Side-chain swaps in a nanobody modelled against a phage thioredoxin

The starting design is a 113-residue nanobody that sits against a strand and a neighbouring helix of a thioredoxin from an unclassified Caudoviricetes phage. All structures here are predictions, and every statement about binding is computed from their interfaces rather than measured.

Target sequence: MMKLNDKNFHRALKSQRLVVMFSAAWAGPCNLVRPTYDEASEGLKDKAVFAEFDVDDNPSIPETYGVRALPTFILFEGGVPVTVKAGAIPAEAIKEMVDPPAPTKGKKAKR

Starting nanobody: QVQLQESGGGLVQPGGSLRLSCAASGTDATLDFMGWYRQAPGKERELVASIMPRGNTFYAESVEGRFTISRDNVKNTLYLQMNSLKPEDTAMYYCRDLLYGSWGQGTQVTVSS

Predicted starting complex, target first:
Amino acid sequence: MMKLNDKNFHRALKSQRLVVMFSAAWAGPCNLVRPTYDEASEGLKDKAVFAEFDVDDNPSIPETYGVRALPTFILFEGGVPVTVKAGAIPAEAIKEMVDPPAPTKGKKAKR
Amino acid sequence: QVQLQESGGGLVQPGGSLRLSCAASGTDATLDFMGWYRQAPGKERELVASIMPRGNTFYAESVEGRFTISRDNVKNTLYLQMNSLKPEDTAMYYCRDLLYGSWGQGTQVTVSS
Repeated sequence: MMKLNDKNFHRALKSQRLVVMFSAAWAGPCNLVRPTYDEASEGLKDKAVFAEFDVDDNPSIPETYGVRALPTFILFEGGVPVTVKAGAIPAEAIKEMVDPPAPTKGKKAKR
Repeated sequence: QVQLQESGGGLVQPGGSLRLSCAASGTDATLDFMGWYRQAPGKERELVASIMPRGNTFYAESVEGRFTISRDNVKNTLYLQMNSLKPEDTAMYYCRDLLYGSWGQGTQVTVSS
């Protein structure tokens, strides 16, 4: 799990696909979801880079992306935000962010 | 759930302009996290532009400087202004709600001399 701050965030965006969990140590829902997020990150590391950003380290980056609730998960493709999920979501929702079902094909659409 | 309907596609000459619209409706119809995607024949669907709640916008490199995403929260409508169009911009264009994952039906843009 990559830990992000204002000094490395933009370098991380150079990844083809990056998932960021915006979190804080004081937010209970973040602590509830973190084991699920860590497990999903191991199972999906061939599909995306997974990272965590503590909003207390830098408020400006979360504000740029409209992060209001914690946790908030954002998928970036080529440095551009493409999917957002908020709250302590189940593992299936994390997997769907990275590998969504295609509207005209089955769940295993090509990349 | 959000329902999305695109319009404004068509046939245009290279160098021309089009403005796409995406009308959003439904009980969760906000424009807080929105994007435009496109899919050319035989290619995967790709993000073109996205817009965040505070109005920050993001663009694919292939369209930056030529396309502008915007929204009108009173009309509940997302826009894509496409300028300096090239044949490579020919694709089906879709709007998407990035929070709920909803897709529109698409509108065809064809750039041909």

Numbering runs sequentially along each chain, without an antibody scheme. The nanobody's CDR2 covers the target's helical Glu63, Thr64 and Tyr65, the loop residue Gly66, and the nearby Val80 and Pro81. Along the target strand, framework Tyr37 hydrogen-bonds to the backbone of Val82, framework Leu47 lies against Val80 and Val82, and CDR1 and CDR3 meet at Val84. Each mutant is compared with the parent sequence, the best design up to that point.

1. N56W+L99F enlarges two binder residues: Asn56 in CDR2, which rests on target Thr64, and Leu99 in CDR3, which rests on target Val84. Predicted affinity is lower, and the parent sequence stays. The mutant has no reliable placement on the target. Either ring may be too bulky for its site.

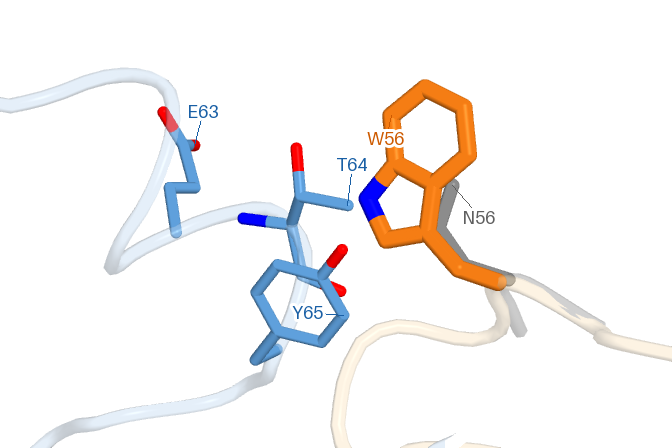
N56W overlaid on the parent pose near target Glu63, Thr64 and Tyr65, with the old side chain gray, the new one orange and target residues blue, as in all close-ups. These views use one predicted model apiece and draw its polar contacts as dashes; the discussion ignores those that don't recur across predictions.

2. P53S+R54N alters CDR2, where Pro53 lies against target Gly66 and Arg54 forms a salt bridge with target Glu63. The pair is predicted to stabilize the complex and enters the parent sequence. Ser53 hydrogen-bonds to the Gly66 backbone and touches target Arg68, while Asn54 bonds to the backbone of Glu63 and Thr64. Binder Asn56 trades its packing on Thr64 for a backbone bond, and binder Phe58 loses target Val80. Short polar side chains seem to suit the exposed backbone at this helix end, enough to outweigh the lost salt bridge.

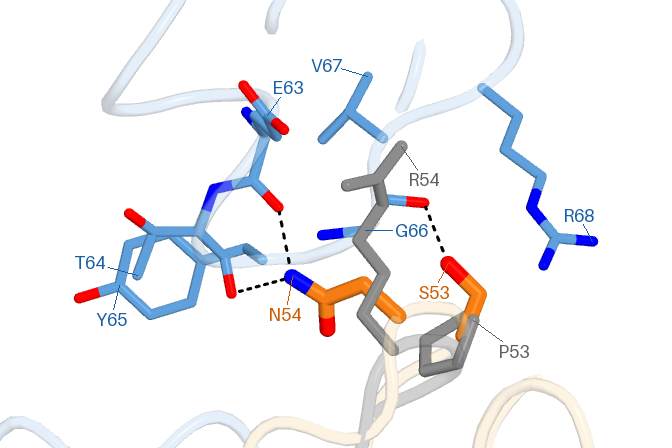
P53S+R54N beside target residues Glu63 through Arg68.

3. D32N+F33S changes CDR1, where Asp32 now forms a salt bridge with target Arg68 and Phe33 spans target Gly66 and Val84. Predicted affinity is far lower, so the mutant is set aside. Its binding mode is uncertain. A charge pair and a broad nonpolar surface disappear together, and either loss could be responsible.

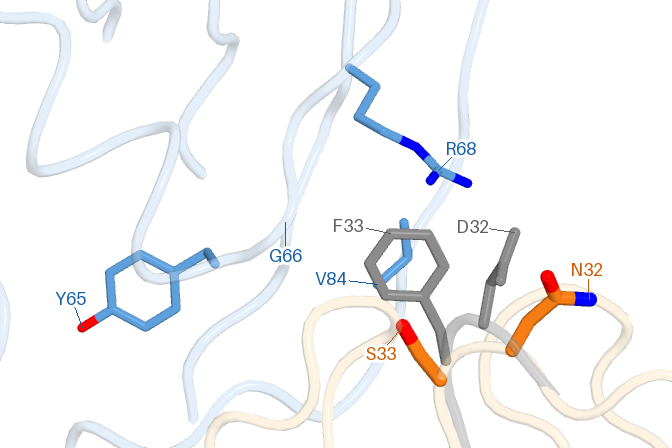
D32N+F33S with target Tyr65, Gly66, Arg68 and Val84.

4. F33V+S53D replaces the same CDR1 ring, along with the CDR2 serine that bonds to the target's Gly66 backbone. These swaps are predicted to destabilize the complex greatly and are not kept. No dependable pose emerges. Valine may be too short to span Gly66 and Val84, and aspartate, despite the nearby target Arg68, cannot donate a hydrogen bond as a hydroxyl does.

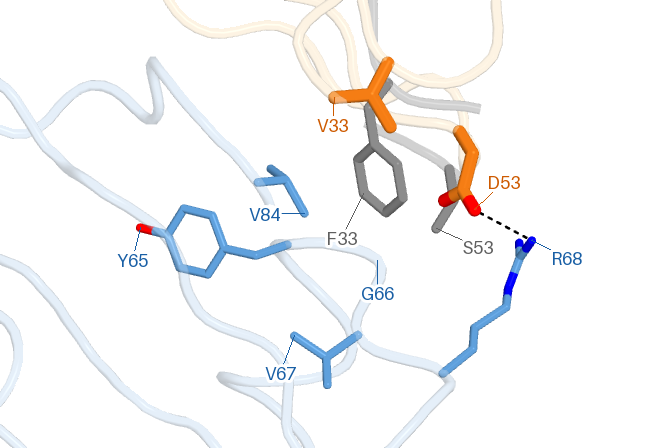
F33V+S53D with target Tyr65, Gly66, Arg68 and Val84.

5. S50F+F58I concerns two CDR2 residues around target Pro81: Ser50 bonds to its backbone, and Phe58 lies against it and target Tyr65. Predicted affinity falls sharply, leaving the parent sequence unchanged. The nanobody cannot be placed with confidence. Phenylalanine at 50 probably crowds a polar site, while isoleucine at 58 lacks a flat face for the target's rings.

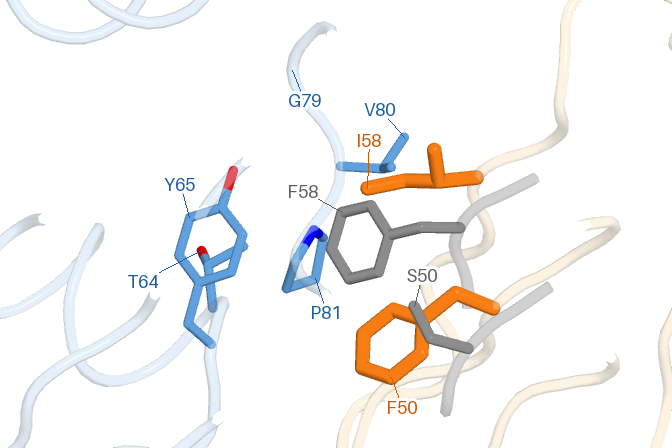
S50F+F58I with target Tyr65, Val80 and Pro81.

6. S50D+Y59H puts a charge in place of the serine bonded to target Pro81 and replaces CDR2 Tyr59, which only grazes target Val80. The mutant is predicted to destabilize the complex severely and is dropped. Its pose is unresolved. A carboxylate facing a backbone carbonyl would be unfavorable, making Asp50 the likelier cause, though His59 is not excluded.

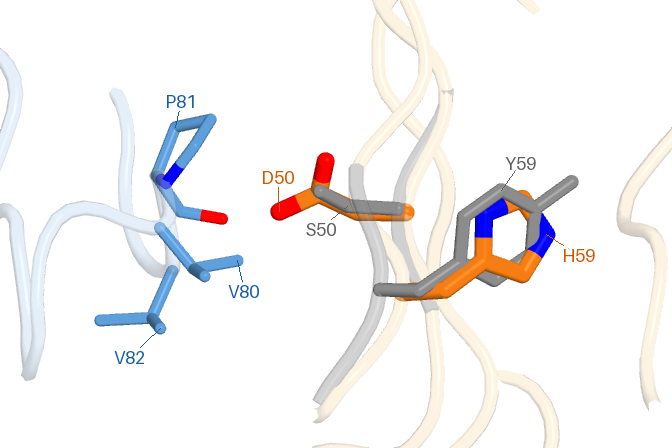
S50D+Y59H overlaid on the parent pose near target Val80, Pro81 and Val82.

7. L98Y is a single CDR3 swap at a leucine that touches target Val82 and pairs backbone to backbone with target Val84. Predicted affinity is higher, and Tyr98 joins the parent sequence. The tyrosine lies along target Val82, Thr83 and Val84, and its backbone now bonds to target Lys85. The larger, flatter side chain appears to cover more of the strand.

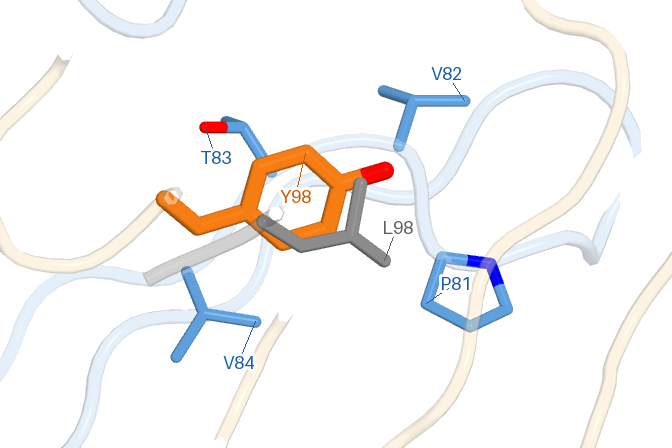
L98Y beside target Pro81, Val82, Thr83 and Val84.

8. S53K+N56K introduces lysines at two CDR2 positions that bond to the target backbone, at Gly66 and Thr64 respectively. Predicted affinity is much lower, and neither is retained. The model finds no convincing arrangement. Long, flexible side chains are probably poor substitutes for short-range bonds, and Lys53 would bring positive charge close to target Arg68.

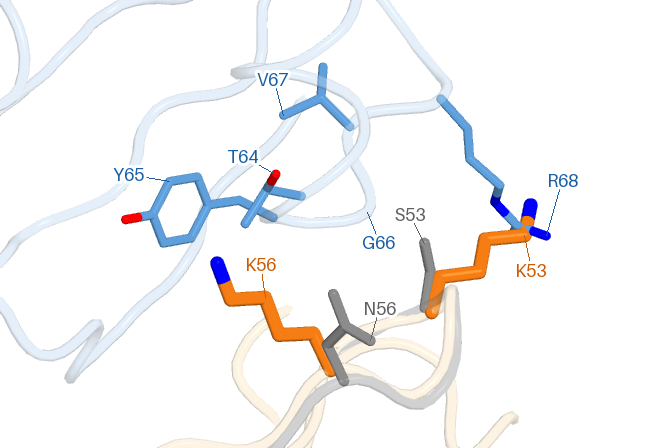
S53K+N56K overlaid on the parent pose near target Thr64, Gly66 and Arg68.

9. D28G removes a CDR1 side chain that makes no lasting contact with the target. Predicted affinity is essentially unchanged, and the parent sequence keeps Asp28. Glycine makes no steady contact either, as fits a position outside the interface.

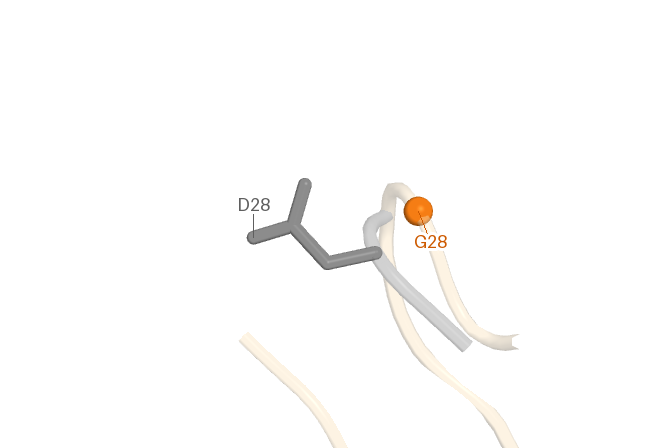
D28G, with no target residue close enough to draw.

10. Y59W+Y100R changes two peripheral tyrosines: Tyr59 in CDR2 brushes target Val80, and Tyr100 in CDR3 brushes target Lys85. The combination is predicted to stabilize the complex, and both swaps are carried forward. Trp59 still only skims Val80, and Arg100 has no persistent partner. These contacts do not explain the gain.

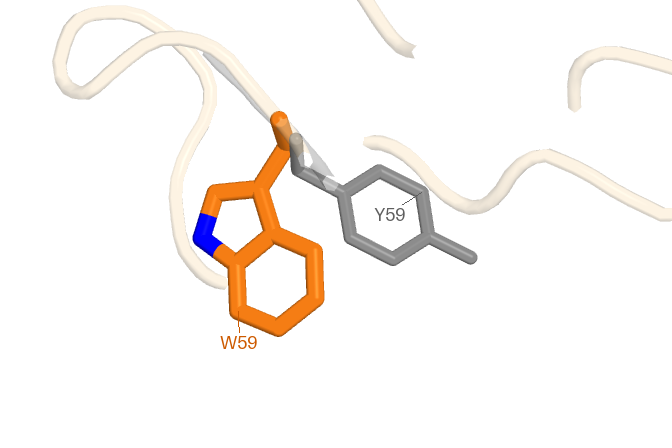
Y59W, with no target residue near enough to be shown.

11. F58M+R96Y replaces the CDR2 ring lying on target Tyr65 and Pro81, and a CDR3 arginine close to the like charge of target Lys85. Predicted affinity drops steeply, so the parent sequence stands. No trustworthy pose is found. Any relief of repulsion seems to be outweighed, perhaps because flexible methionine cannot stand in for the ring, or because Arg96 helps shape its own loop.

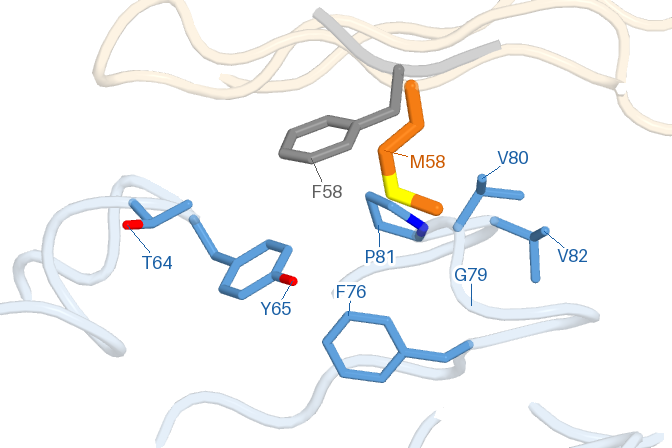
F58M overlaid on the parent pose near target Tyr65, Val80 and Pro81.

12. S53N+N56A returns to CDR2. In the current parent sequence, Ser53 bonds to the target's Gly66 backbone and, through both its side chain and backbone, to target Arg68; Asn56 bonds to the target's Thr64 backbone. The mutant is predicted to destabilize the complex strongly and is discarded. Asn53 keeps the Gly66 bond but loses Arg68, and Ala56 scarcely reaches Thr64. The thinner hydrogen-bond network probably accounts for the decline.

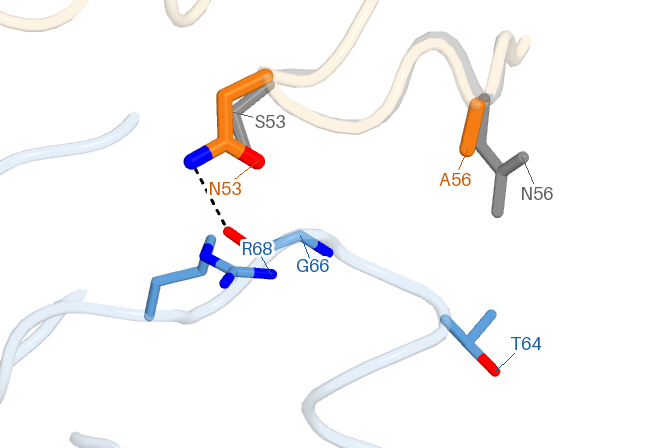
S53N+N56A with target Thr64, Gly66 and Arg68.

13. Y98L restores the original CDR3 leucine in place of a tyrosine that covers target Val82 to Val84 and now bonds to both the Val82 backbone and Lys85. Predicted affinity is lower, and Tyr98 stays. Leucine regains its backbone pairing with Val84 but packs against Val82 alone. This isolated reversal supports the value of the tyrosine's wider reach.

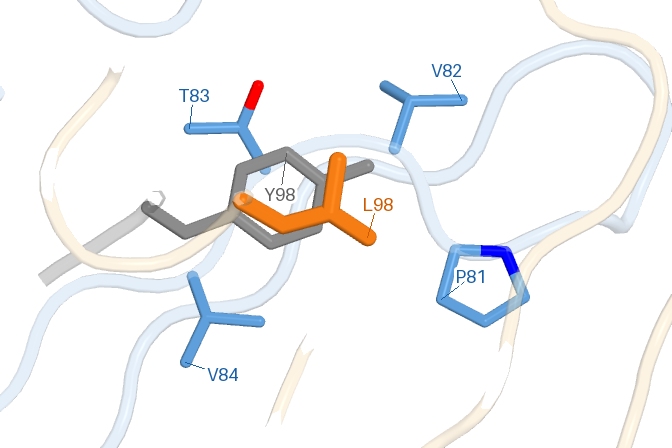
Y98L beside target residues Pro81 through Val84.

14. F58H+Y98V exchanges two aromatic residues, the one in CDR2 on target Tyr65 and Pro81 and the one in CDR3 along target Val82 to Val84. Predicted affinity is far lower, and both original rings remain. The mutant has no well-defined pose. Histidine is smaller and more polar than phenylalanine, and valine is shorter even than leucine, so both patches probably lose cover.

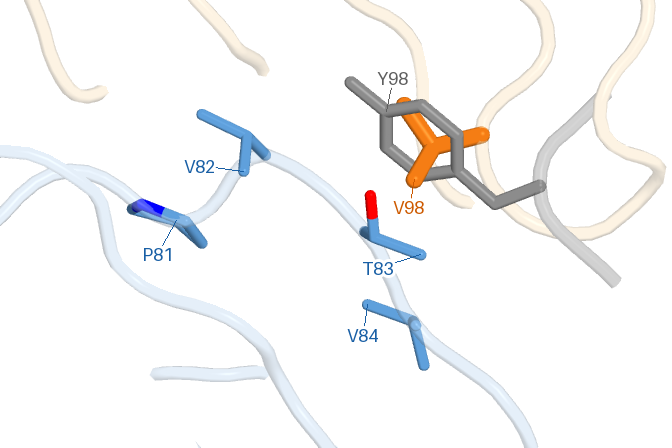
Y98V with target Pro81, Val82, Thr83 and Val84.

15. Y98F+G101N removes the hydroxyl from the tyrosine bonded to target Val82 and adds a side chain at CDR3 Gly101, which lightly touches target Lys85. The swaps are predicted to destabilize the complex greatly and are not adopted. The nanobody shifts: Phe98 touches only Val82, and Asn101 has no steady partner. Binder Phe33 moves from target Gly66 toward Pro81, Val82 and Thr83, and binder Tyr37 and Ser53 lose their bonds to the target backbone. The hydroxyl may help fix the pose, but replacing a flexible glycine could also distort CDR3.

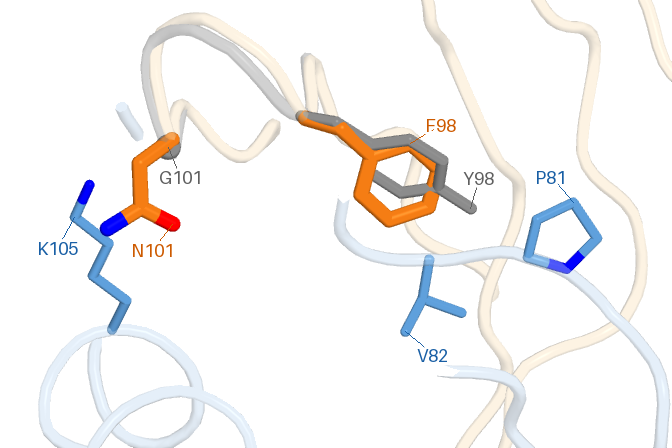
Y98F+G101N with the parent nanobody laid onto the new pose, near target Pro81, Val82 and Lys105.

16. M52Y alone replaces the CDR2 methionine that sits against target Tyr65 and Pro81. Predicted affinity is much lower, so Met52 is kept. The mutant cannot be positioned reliably. A slender, adaptable chain apparently fits this space where a rigid ring does not.

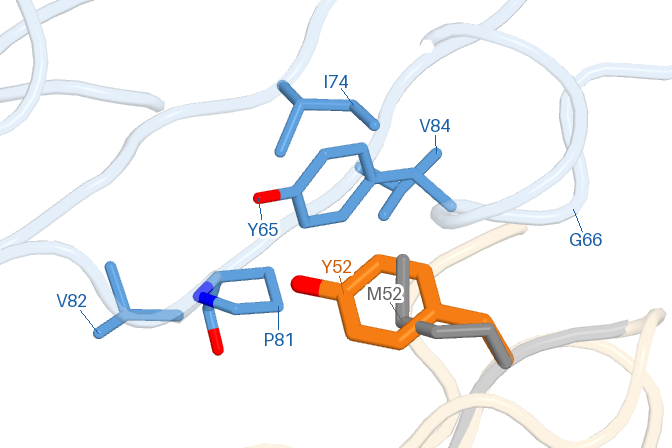
M52Y overlaid on the parent pose near target Tyr65, Ile74 and Pro81.

17. S53P+Y98L brings back two starting residues, replacing the serine bonded to target Gly66 and Arg68 and the tyrosine on the target strand. Together they are predicted to destabilize the complex severely, and the parent sequence is retained. The pose shifts, with Pro53 making no steady contact and Leu98 touching only target Val82. Binder Phe33 loses target Gly66, and binder Leu99 loses target Val84 and Lys85. The decline exceeds that of Y98L alone, suggesting that the serine's hydrogen bonds matter in their own right.

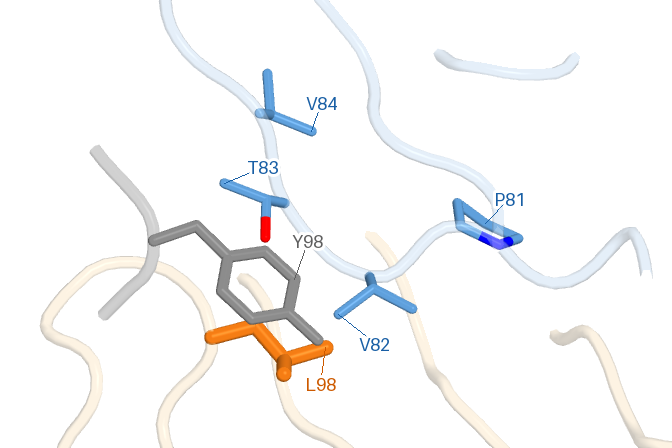
Y98L beside target Pro81, Val82, Thr83 and Val84.

18. S50Y+Y98H changes the CDR2 serine bonded to the backbone of target Pro81 and the CDR3 tyrosine lying along target Val82 to Val84. Predicted affinity falls a long way, and neither swap is kept. The binding mode is again uncertain. Tyrosine probably overfills position 50, and histidine may be too short to reproduce the contacts at 98.

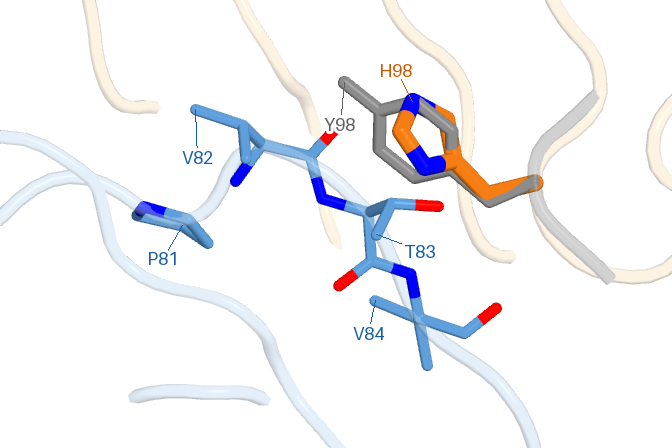
Y98H overlaid on the parent pose near target residues Pro81 through Val84.

The best design overall is mutant 10, which differs from the start by P53S+R54N+Y59W+L98Y+Y100R. Its predicted affinity is far higher than that of the starting nanobody, although the modelled interface is only moderately confident. Framework Tyr94 and Trp103 also rest against target Pro103 in this model.

Final nanobody: QVQLQESGGGLVQPGGSLRLSCAASGTDATLDFMGWYRQAPGKERELVASIMSNGNTFWAESVEGRFTISRDNVKNTLYLQMNSLKPEDTAMYYCRDYLRGSWGQGTQVTVSS

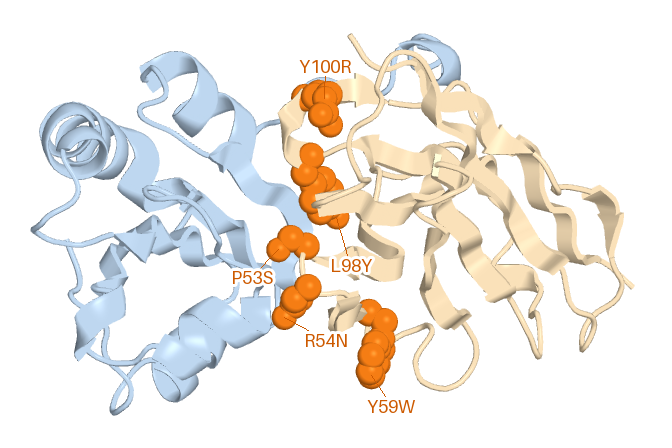
The whole final complex, with the target pale blue, the nanobody pale orange and side chains that differ from the start as orange spheres.

The predictions favor a binder that hydrogen-bonds to this target's exposed backbone and covers the nonpolar surface beside it. Around target Glu63 to Arg68, they favor short, neutral, polar side chains: the binder's Ser53, Asn54 and Asn56. Along the target strand from Pro81 to Lys85, they favor a small hydroxyl at binder position 50 and tyrosine at 98, with Tyr37 supplying another backbone bond. Nonpolar cover comes from the binder's flexible Met52 and aromatic Phe58 on target Tyr65 and Pro81, and from its Phe33 and Leu99 on target Val84. Binder Trp59 and Arg100 help as a pair for no evident reason, while position 28 seems indifferent.

The models disfavor a bulky ring at binder position 52 and leucine in place of Tyr98. Bulk or charge at 50, 53 and 56, and smaller side chains at 33 and 58, also look best avoided, though that evidence comes from paired swaps.